The target is a JAB domain-containing protein from Actinomycetes.

Target sequence: MTPLAKVLEVAPDVLATIGEAAGAAHPCETGGLLLGWWDDGQVVVRHAIEVQDPEATHTSWVRVESTAQAALEKALDRLPHPWLGYVGDWHSHPAACGASSQDITSIQHASDQYEQPLVLLVHRADDLVEAVVTESAKHALMHGLLSETLEKESS

Starting minibinder sequence: MVRILFYDTLDEFLEALSKQPLGKEIVSKVKSMDYNKVSSAEIITDDYVIKIMIEEAGGGKYNFISVIIKDLNDPEGNISVFIVNVKKV

Predicted complex (target, then binder):
Amino acid sequence: MTPLAKVLEVAPDVLATIGEAAGAAHPCETGGLLLGWWDDGQVVVRHAIEVQDPEATHTSWVRVESTAQAALEKALDRLPHPWLGYVGDWHSHPAACGASSQDITSIQHASDQYEQPLVLLVHRADDLVEAVVTESAKHALMHGLLSETLEKESS
Amino acid sequence: MVRILFYDTLDEFLEALSKQPLGKEIVSKVKSMDYNKVSSAEIITDDYVIKIMIEEAGGGKYNFISVIIKDLNDPEGNISVFIVNVKKV
Repeated sequence: MTPLAKVLEVAPDVLATIGEAAGAAHPCETGGLLLGWWDDGQVVVRHAIEVQDPEATHTSWVRVESTAQAALEKALDRLPHPWLGYVGDWHSHPAACGASSQDITSIQHASDQYEQPLVLLVHRADDLVEAVVTESAKHALMHGLLSETLEKESS
Repeated sequence: MVRILFYDTLDEFLEALSKQPLGKEIVSKVKSMDYNKVSSAEIITDDYVIKIMIEEAGGGKYNFISVIIKDLNDPEGNISVFIVNVKKV
């Protein structure tokens, strides 16, 4: 039984990669894989890689398993950190909306298959990122909104 | 680095926030908000940008409160995010 994740750390390069890819694909969705590791009750996300879906639309991005596996293997060869592995998925929405019920169900199903918690990061068109962390033994989800950059604002 | 901390209860969440920069102001603001409504608030000083958001989650079964804290003087640009789920009434 995998312990529930209580802390999620996301490297700035991950948010930058996701934001740049989302901007380039807009108004189509894009997505890919998250690489990192578990460390003493927390998950660390160190890298994001984009996995192309040439059939992506403004409402869909599909993870083709063989393409994703090849991208994962290439990334792990390039990035030889001894703890680095697959920790989740990311994709973008062309609107200011976060993870759908279907997105949550899909990542939970994958988490059950991997027998460990997984992370889903969803980039919103307003540049916020929703994070969902799953647990393979329980359907415990935690949501958060992230901002790679916060603007100073007078109120 | 963005560090996201998930708390199990509102009391634990508020206790953690009370120890952060501007903790009293953050806690006071969070306590004043209606947890049943999607909303946001900001606290901005020369040194910090703090965003407080209440959003829907769990297919509408609950909301969550997210407090994002950025120290504008941090050369590494570290951001802390504090999160707790609250039940909709």

All structures and binding outcomes here are computed predictions, not measurements.

## Step 1

Q: Binder Arg3 forms a salt bridge with target Glu9 and a hydrogen bond with Gln42, while Leu5 and Ile79 graze the target. With R3K, L5D and I79A, how would affinity compare with the reference, the best design so far?

A: Predicted affinity is lower, so the starting design remains the reference. Lys3 makes neither polar link, Ala79 loses contact, and the binder shifts. Lysine may be a poor substitute for arginine's branched tip, though the edits are not tested separately.

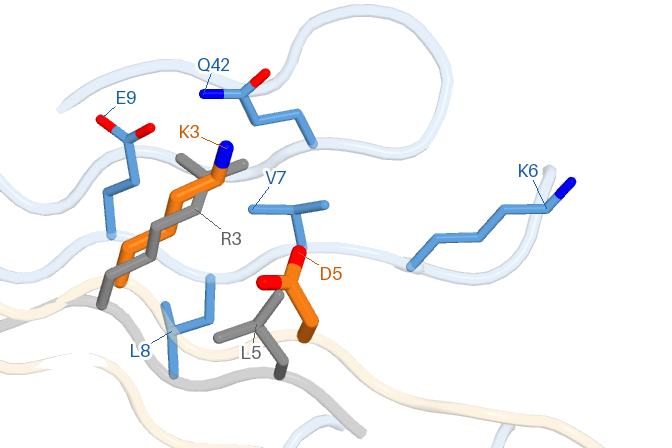
R3K and L5D near target Lys6, Glu9 and Gln42, with old side chains gray, new ones orange and target residues blue. The close-ups each come from a single predicted structure, whose polar contacts are dashed; some don't hold up in repeat predictions, and the text doesn't count them.

## Step 2

Q: Binder Glu42 has no stable target contact, and Asp46, in a loop, pairs with target Lys152. Do E42A and D46R strengthen binding?

A: No, predicted binding weakens, and both are dropped. The variant cannot be placed reliably, so repulsion between Arg46 and target Lys152 is only a plausible explanation.

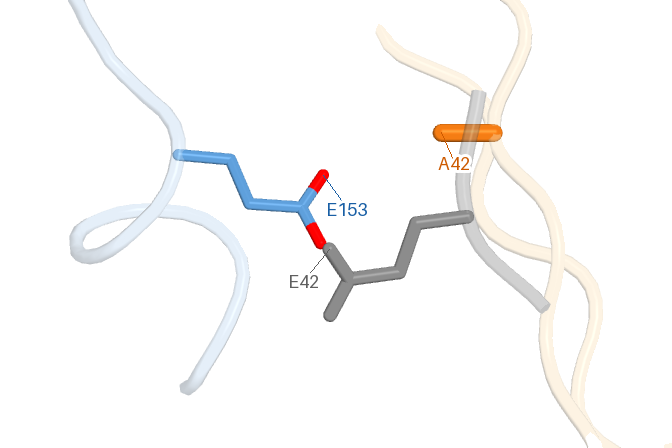
E42A near target Glu153.

## Step 3

Q: Binder Val2 shares a backbone hydrogen bond with target Val10, Glu42 has no steady partner, and Thr45 brushes target Lys152. Is binding preserved, improved or reduced following V2L, E42H and T45Y?

A: Reduced, by prediction, so the reference stands. Leu2 keeps the backbone bond and reaches target Leu146, while His42 and Tyr45 make no lasting contact. These contacts do not explain the decline.

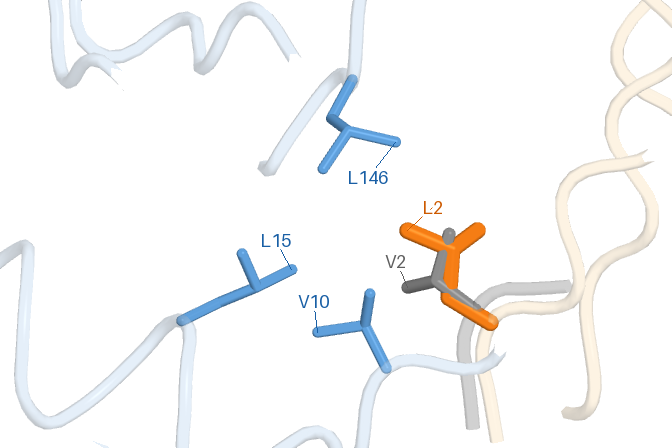
V2L near target Val10, Leu15 and Leu146.

## Step 4

Q: On the binder's first strand, Val2 pairs with target Val10 and Leu5 skims target Lys6. Is V2W with L5W an upgrade?

A: No, more of a predicted sidegrade, and it is not kept. Trp2 lies against target Val10, Leu15, Leu146 and Ser147, and Trp5 against target Val7. Large rings seem to fit here without bringing a net benefit.

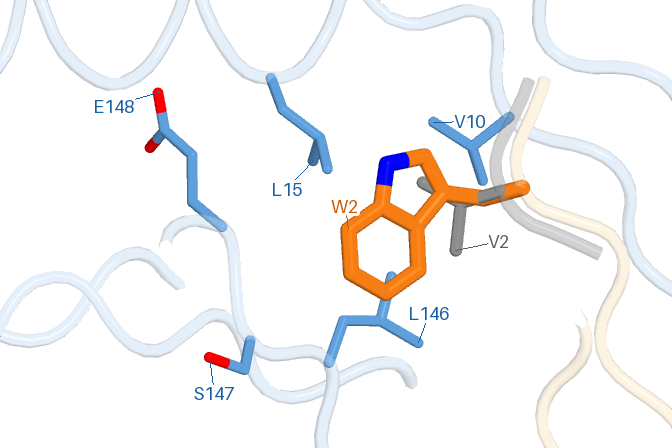
V2W near target Val10, Leu15, Leu146 and Ser147.

## Step 5

Q: Binder Ile4 touches target Leu8 and Leu146; Phe6 touches target Lys6, Val133 and Met142; and Met53 rests on target Leu145. Would you expect I4F, F6L and M53Y to push affinity up or down?

A: Up, in the prediction, making this the reference. Phe4 nestles among target Leu8, Val10, Met142 and Gly144, Leu6 meets target Ala140, and Tyr53 meets target Leu128 and His143. The new rings may fill these largely nonpolar surfaces better, but no single edit can take the credit.

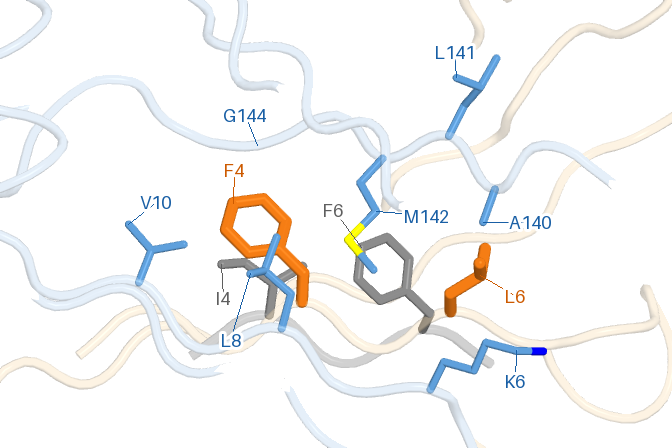
I4F and F6L near target Leu8, Val10, Ala140 and Met142.

## Step 6

Q: Binder Val2 and Gly59 hydrogen-bond through their backbones to target Val10 and Ser101, respectively, and Tyr53 covers target Leu128 and His143. Is it true that V2L, Y53Q and G59L leave binding unaffected?

A: No, modelled binding drops, and the edits are discarded. Leu2 reaches target Leu15, Gln53 only grazes target Leu145, and Leu59 touches target Ser101 without the hydrogen bond. Losing that bond or the tyrosine's packing could be responsible.

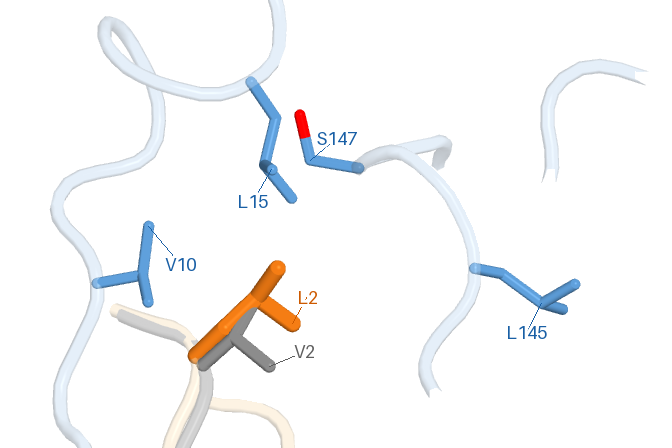
V2L near target Val10 and Leu15.

## Step 7

Q: Glu12 and Glu15 in the binder's first helix touch target Pro3, and Ser66 hydrogen-bonds to the backbone of target His143. Imagine a version with E12P, E15G and S66F: how would its affinity compare?

A: Predicted affinity is far lower, so the reference holds. No dependable complex emerges. Proline and glycine may destabilize the helix, while phenylalanine cannot make serine's side-chain hydrogen bond.

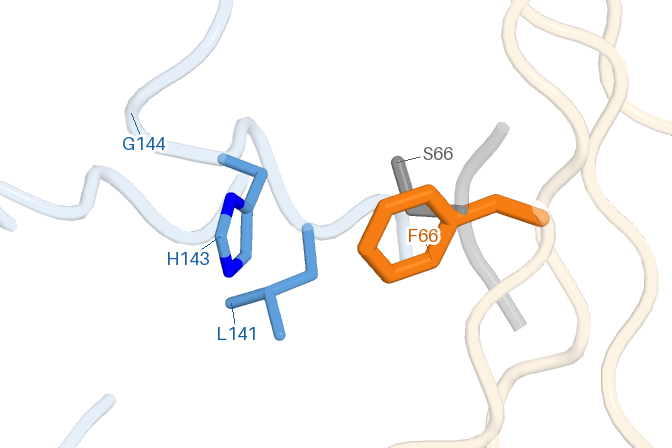
S66F near target Leu141, His143 and Gly144.

## Step 8

Q: Binder Phe64 rests against target Glu130 and His143, and Ile83 against target Met142. Do F64Y and I83A bring stronger binding?

A: No, computed binding weakens, and the pair is set aside. Neither new residue holds a contact, and binder Phe4 and Tyr53 lose target Val10 and Leu128, respectively. The added hydroxyl may fit poorly, though its effect cannot be separated from that of shortening residue 83.

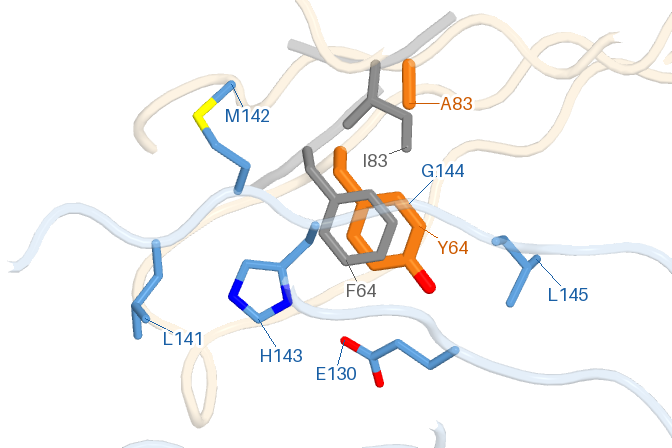
F64Y and I83A near target Glu130, Met142 and His143.

## Step 9

Q: Binder Leu6 touches target Ala140, and Phe64 sits against target Glu130 and His143. Do L6M and F64D preserve, improve or reduce binding?

A: They reduce predicted binding and are not retained. Met6 reaches target Leu8 and Val133, while Asp64 sits close to target Glu130. Exchanging aromatic packing for repulsion between negative charges is the likely cost.

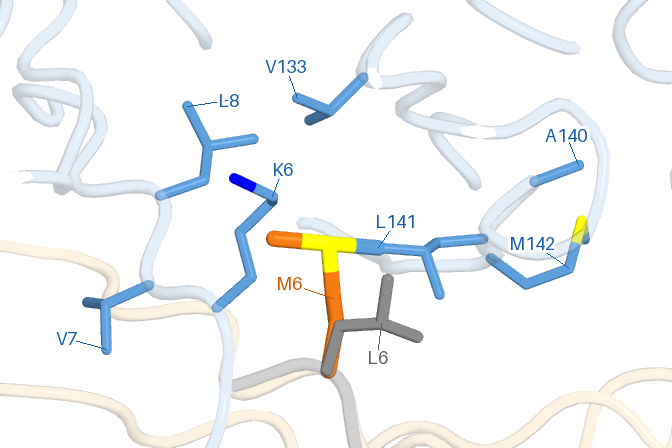
L6M near target Leu8, Val133 and Ala140.

## Step 10

Q: Binder Ile44 and Glu56 lack steady partners, while Ser66, on the fourth strand, bonds to the backbone of target His143. Are I44R, E56H and S66R an upgrade?

A: No, a large predicted downgrade, leaving the reference unchanged. The binder's placement is uncertain, but arginine may be too bulky where serine approaches the target backbone.

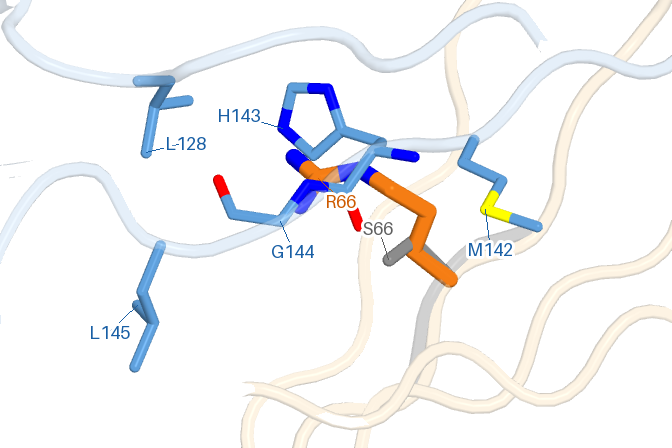
S66R, overlaid on the earlier design's pose, near target Leu128, His143 and Gly144.

## Step 11

Q: Binder Phe4 sits among target Leu8, Val10, Met142 and Gly144, Ile79 has no stable contact, and Asn85 hydrogen-bonds to the backbone of target His139. In your view, do F4Y, I79V and N85L move affinity up or down?

A: Sharply down, by prediction, and none is kept. Without a trustworthy complex, the causes are conjecture: Tyr4 may bury a hydroxyl among nonpolar groups, and Leu85 cannot replace asparagine's hydrogen bond.

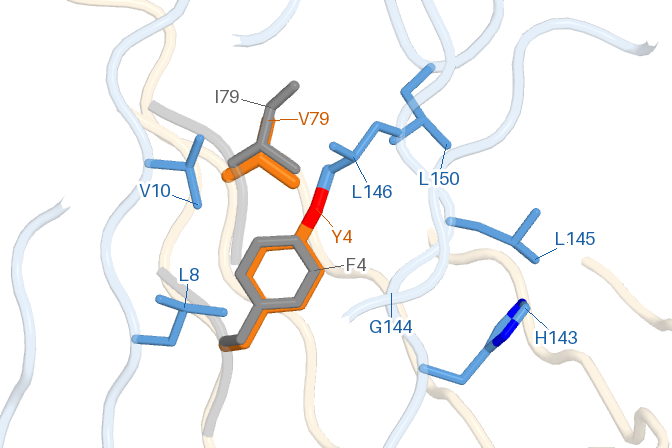
F4Y and I79V near target Leu8, Val10 and Leu146.

## Step 12

Q: Binder Glu55 forms a salt bridge with target Arg124, Val81 brushes target His143 and Gly144, and Ile44 has no steady partner. Would I44Q, E55S and V81S leave binding unaffected?

A: No, expected binding falls steeply, so the reference stays. No reliable arrangement is found. Serine cannot form the salt bridge, and replacing two nonpolar strand residues with polar ones might also loosen the binder's fold.

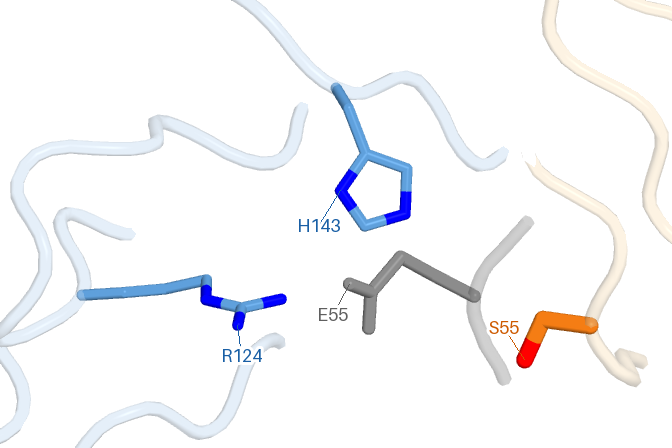
E55S near target Arg124 and His143.

## Step 13

Q: Binder Ala57 touches target Leu141, while Ile79 makes no lasting contact. Picture a version with A57I and I79W: how would its affinity compare?

A: Modelled affinity is lower, and both edits are dropped. Trp79 gains target Leu146, but Ile57 leaves target Leu141 and merely skims Ile104. Position 57 may prefer a small side chain, although the tryptophan could also contribute.

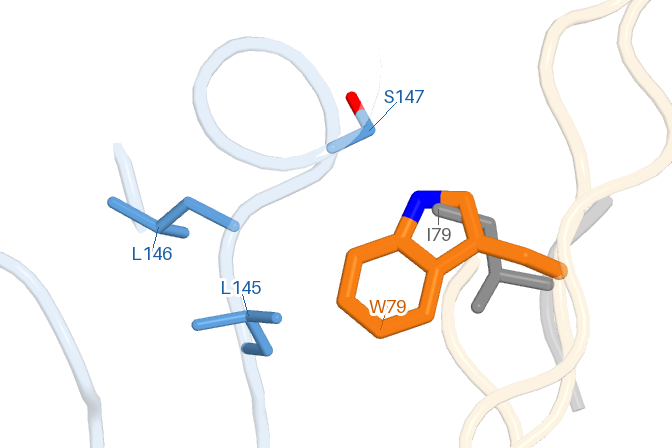
I79W near target Leu145, Leu146 and Ser147.

## Step 14

Q: Binder Ile68 lies against target Leu145, and Ile83 against target Met142. Do I68Q and I83V strengthen binding?

A: Yes, stronger binding is predicted, and this becomes the reference. Gln68 contacts target Leu146, Ser147 and Leu150 and hydrogen-bonds to the Ser147 backbone. Val83 meets target His143 and Gly144, and binder Lys70 gains a salt bridge with target Glu151. Glutamine's amide may help anchor this stretch, though both edits could matter.

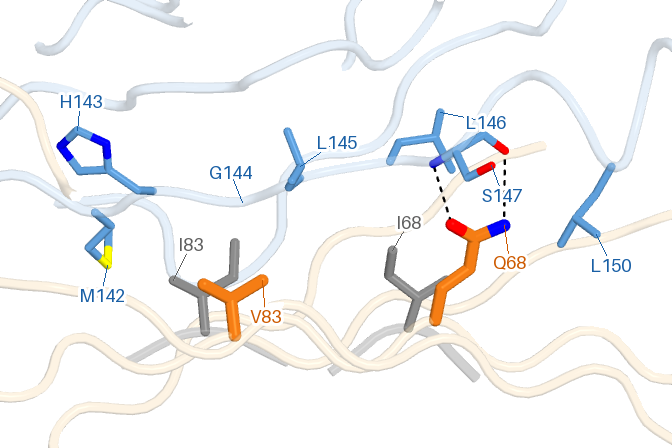
I68Q and I83V near target His143, Gly144, Leu146 and Ser147.

## Step 15

Q: Binder Val2, Gln68 and Ile79 all touch target Leu146, and Gln68 also bonds to target Ser147. Is binding preserved, improved or reduced after V2I, Q68I and I79L?

A: Reduced, as computed, so the reference is retained. All three positions lose target Leu146, and Ile2 meets target Leu15 instead. The salt bridges from binder Asp8 and Lys70 also disappear. Isoleucine's inability to make glutamine's hydrogen bond probably contributes.

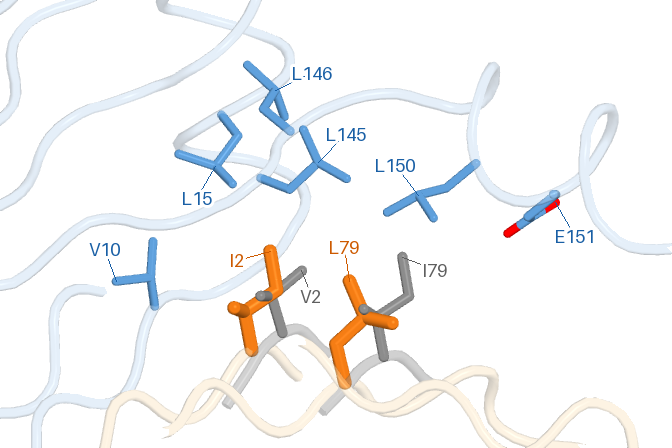
V2I and I79L near target Val10, Leu15 and Leu146.

## Step 16

Q: Binder Leu6 touches target Lys6 and Met142, Glu15 now has no steady partner, and Val83 touches target His143 and Gly144. Are L6F, E15A and V83A an upgrade?

A: Yes, a predicted upgrade, and all three are kept. Phe6 spreads across target Leu8, Val133, Met142 and His143, Ala83 only brushes the target, and Ala15 makes no stable contact. Broader aromatic packing may be the gain, and alanine may also steady the binder's helix.

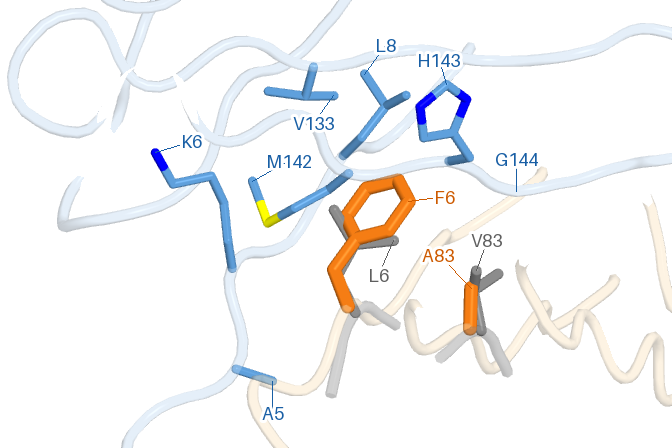
L6F and V83A near target Leu8, Val133, Met142 and His143.

## What this target wants

The best design comes from step 16 and is predicted to bind far better than the start, with a confidently modelled interface. It carries I4F, E15A, M53Y, I68Q and I83A, with Phe6 restored.

Final sequence: MVRFLFYDTLDEFLAALSKQPLGKEIVSKVKSMDYNKVSSAEIITDDYVIKIYIEEAGGGKYNFISVQIKDLNDPEGNISVFAVNVKKV

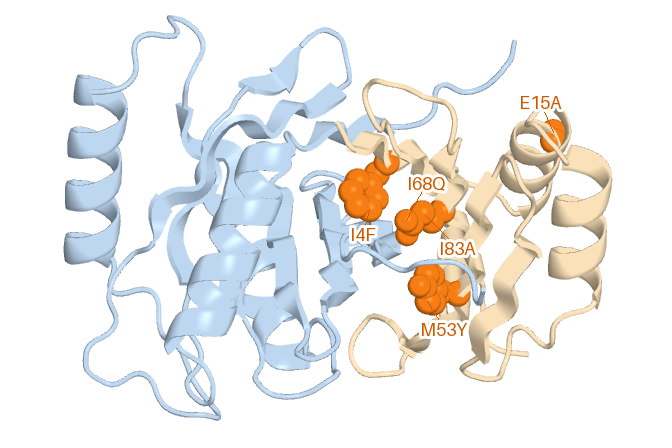
The final complex, with the target pale blue, the binder pale orange and side chains that differ from the start as orange spheres.

The predictions favor a first strand whose residues 2, 4 and 6 pair backbone to backbone with target Val10, Leu8 and Lys6. Phenylalanines at binder positions 4 and 6 cover the nonpolar surface around target Leu8, while Arg3 pairs with target Glu9.

Along target Leu141 to Ser147, they favor aromatic packing from binder Tyr53 and Phe64, with polar Ser66, Gln68 and Asn85 bonding to the target backbone. Binder Glu55 supplies a negative charge for target Arg124, and alanine suffices at binder positions 57 and 83.

The predictions disfavor variants that add hydroxyls to binder Phe4 or Phe64, put negative charge beside target Glu130, enlarge binder Ser66, remove the polar anchors or put helix breakers in the binder. Extra contact alone is no guarantee of improvement. Because every step combines edits, these preferences for individual positions remain inferences.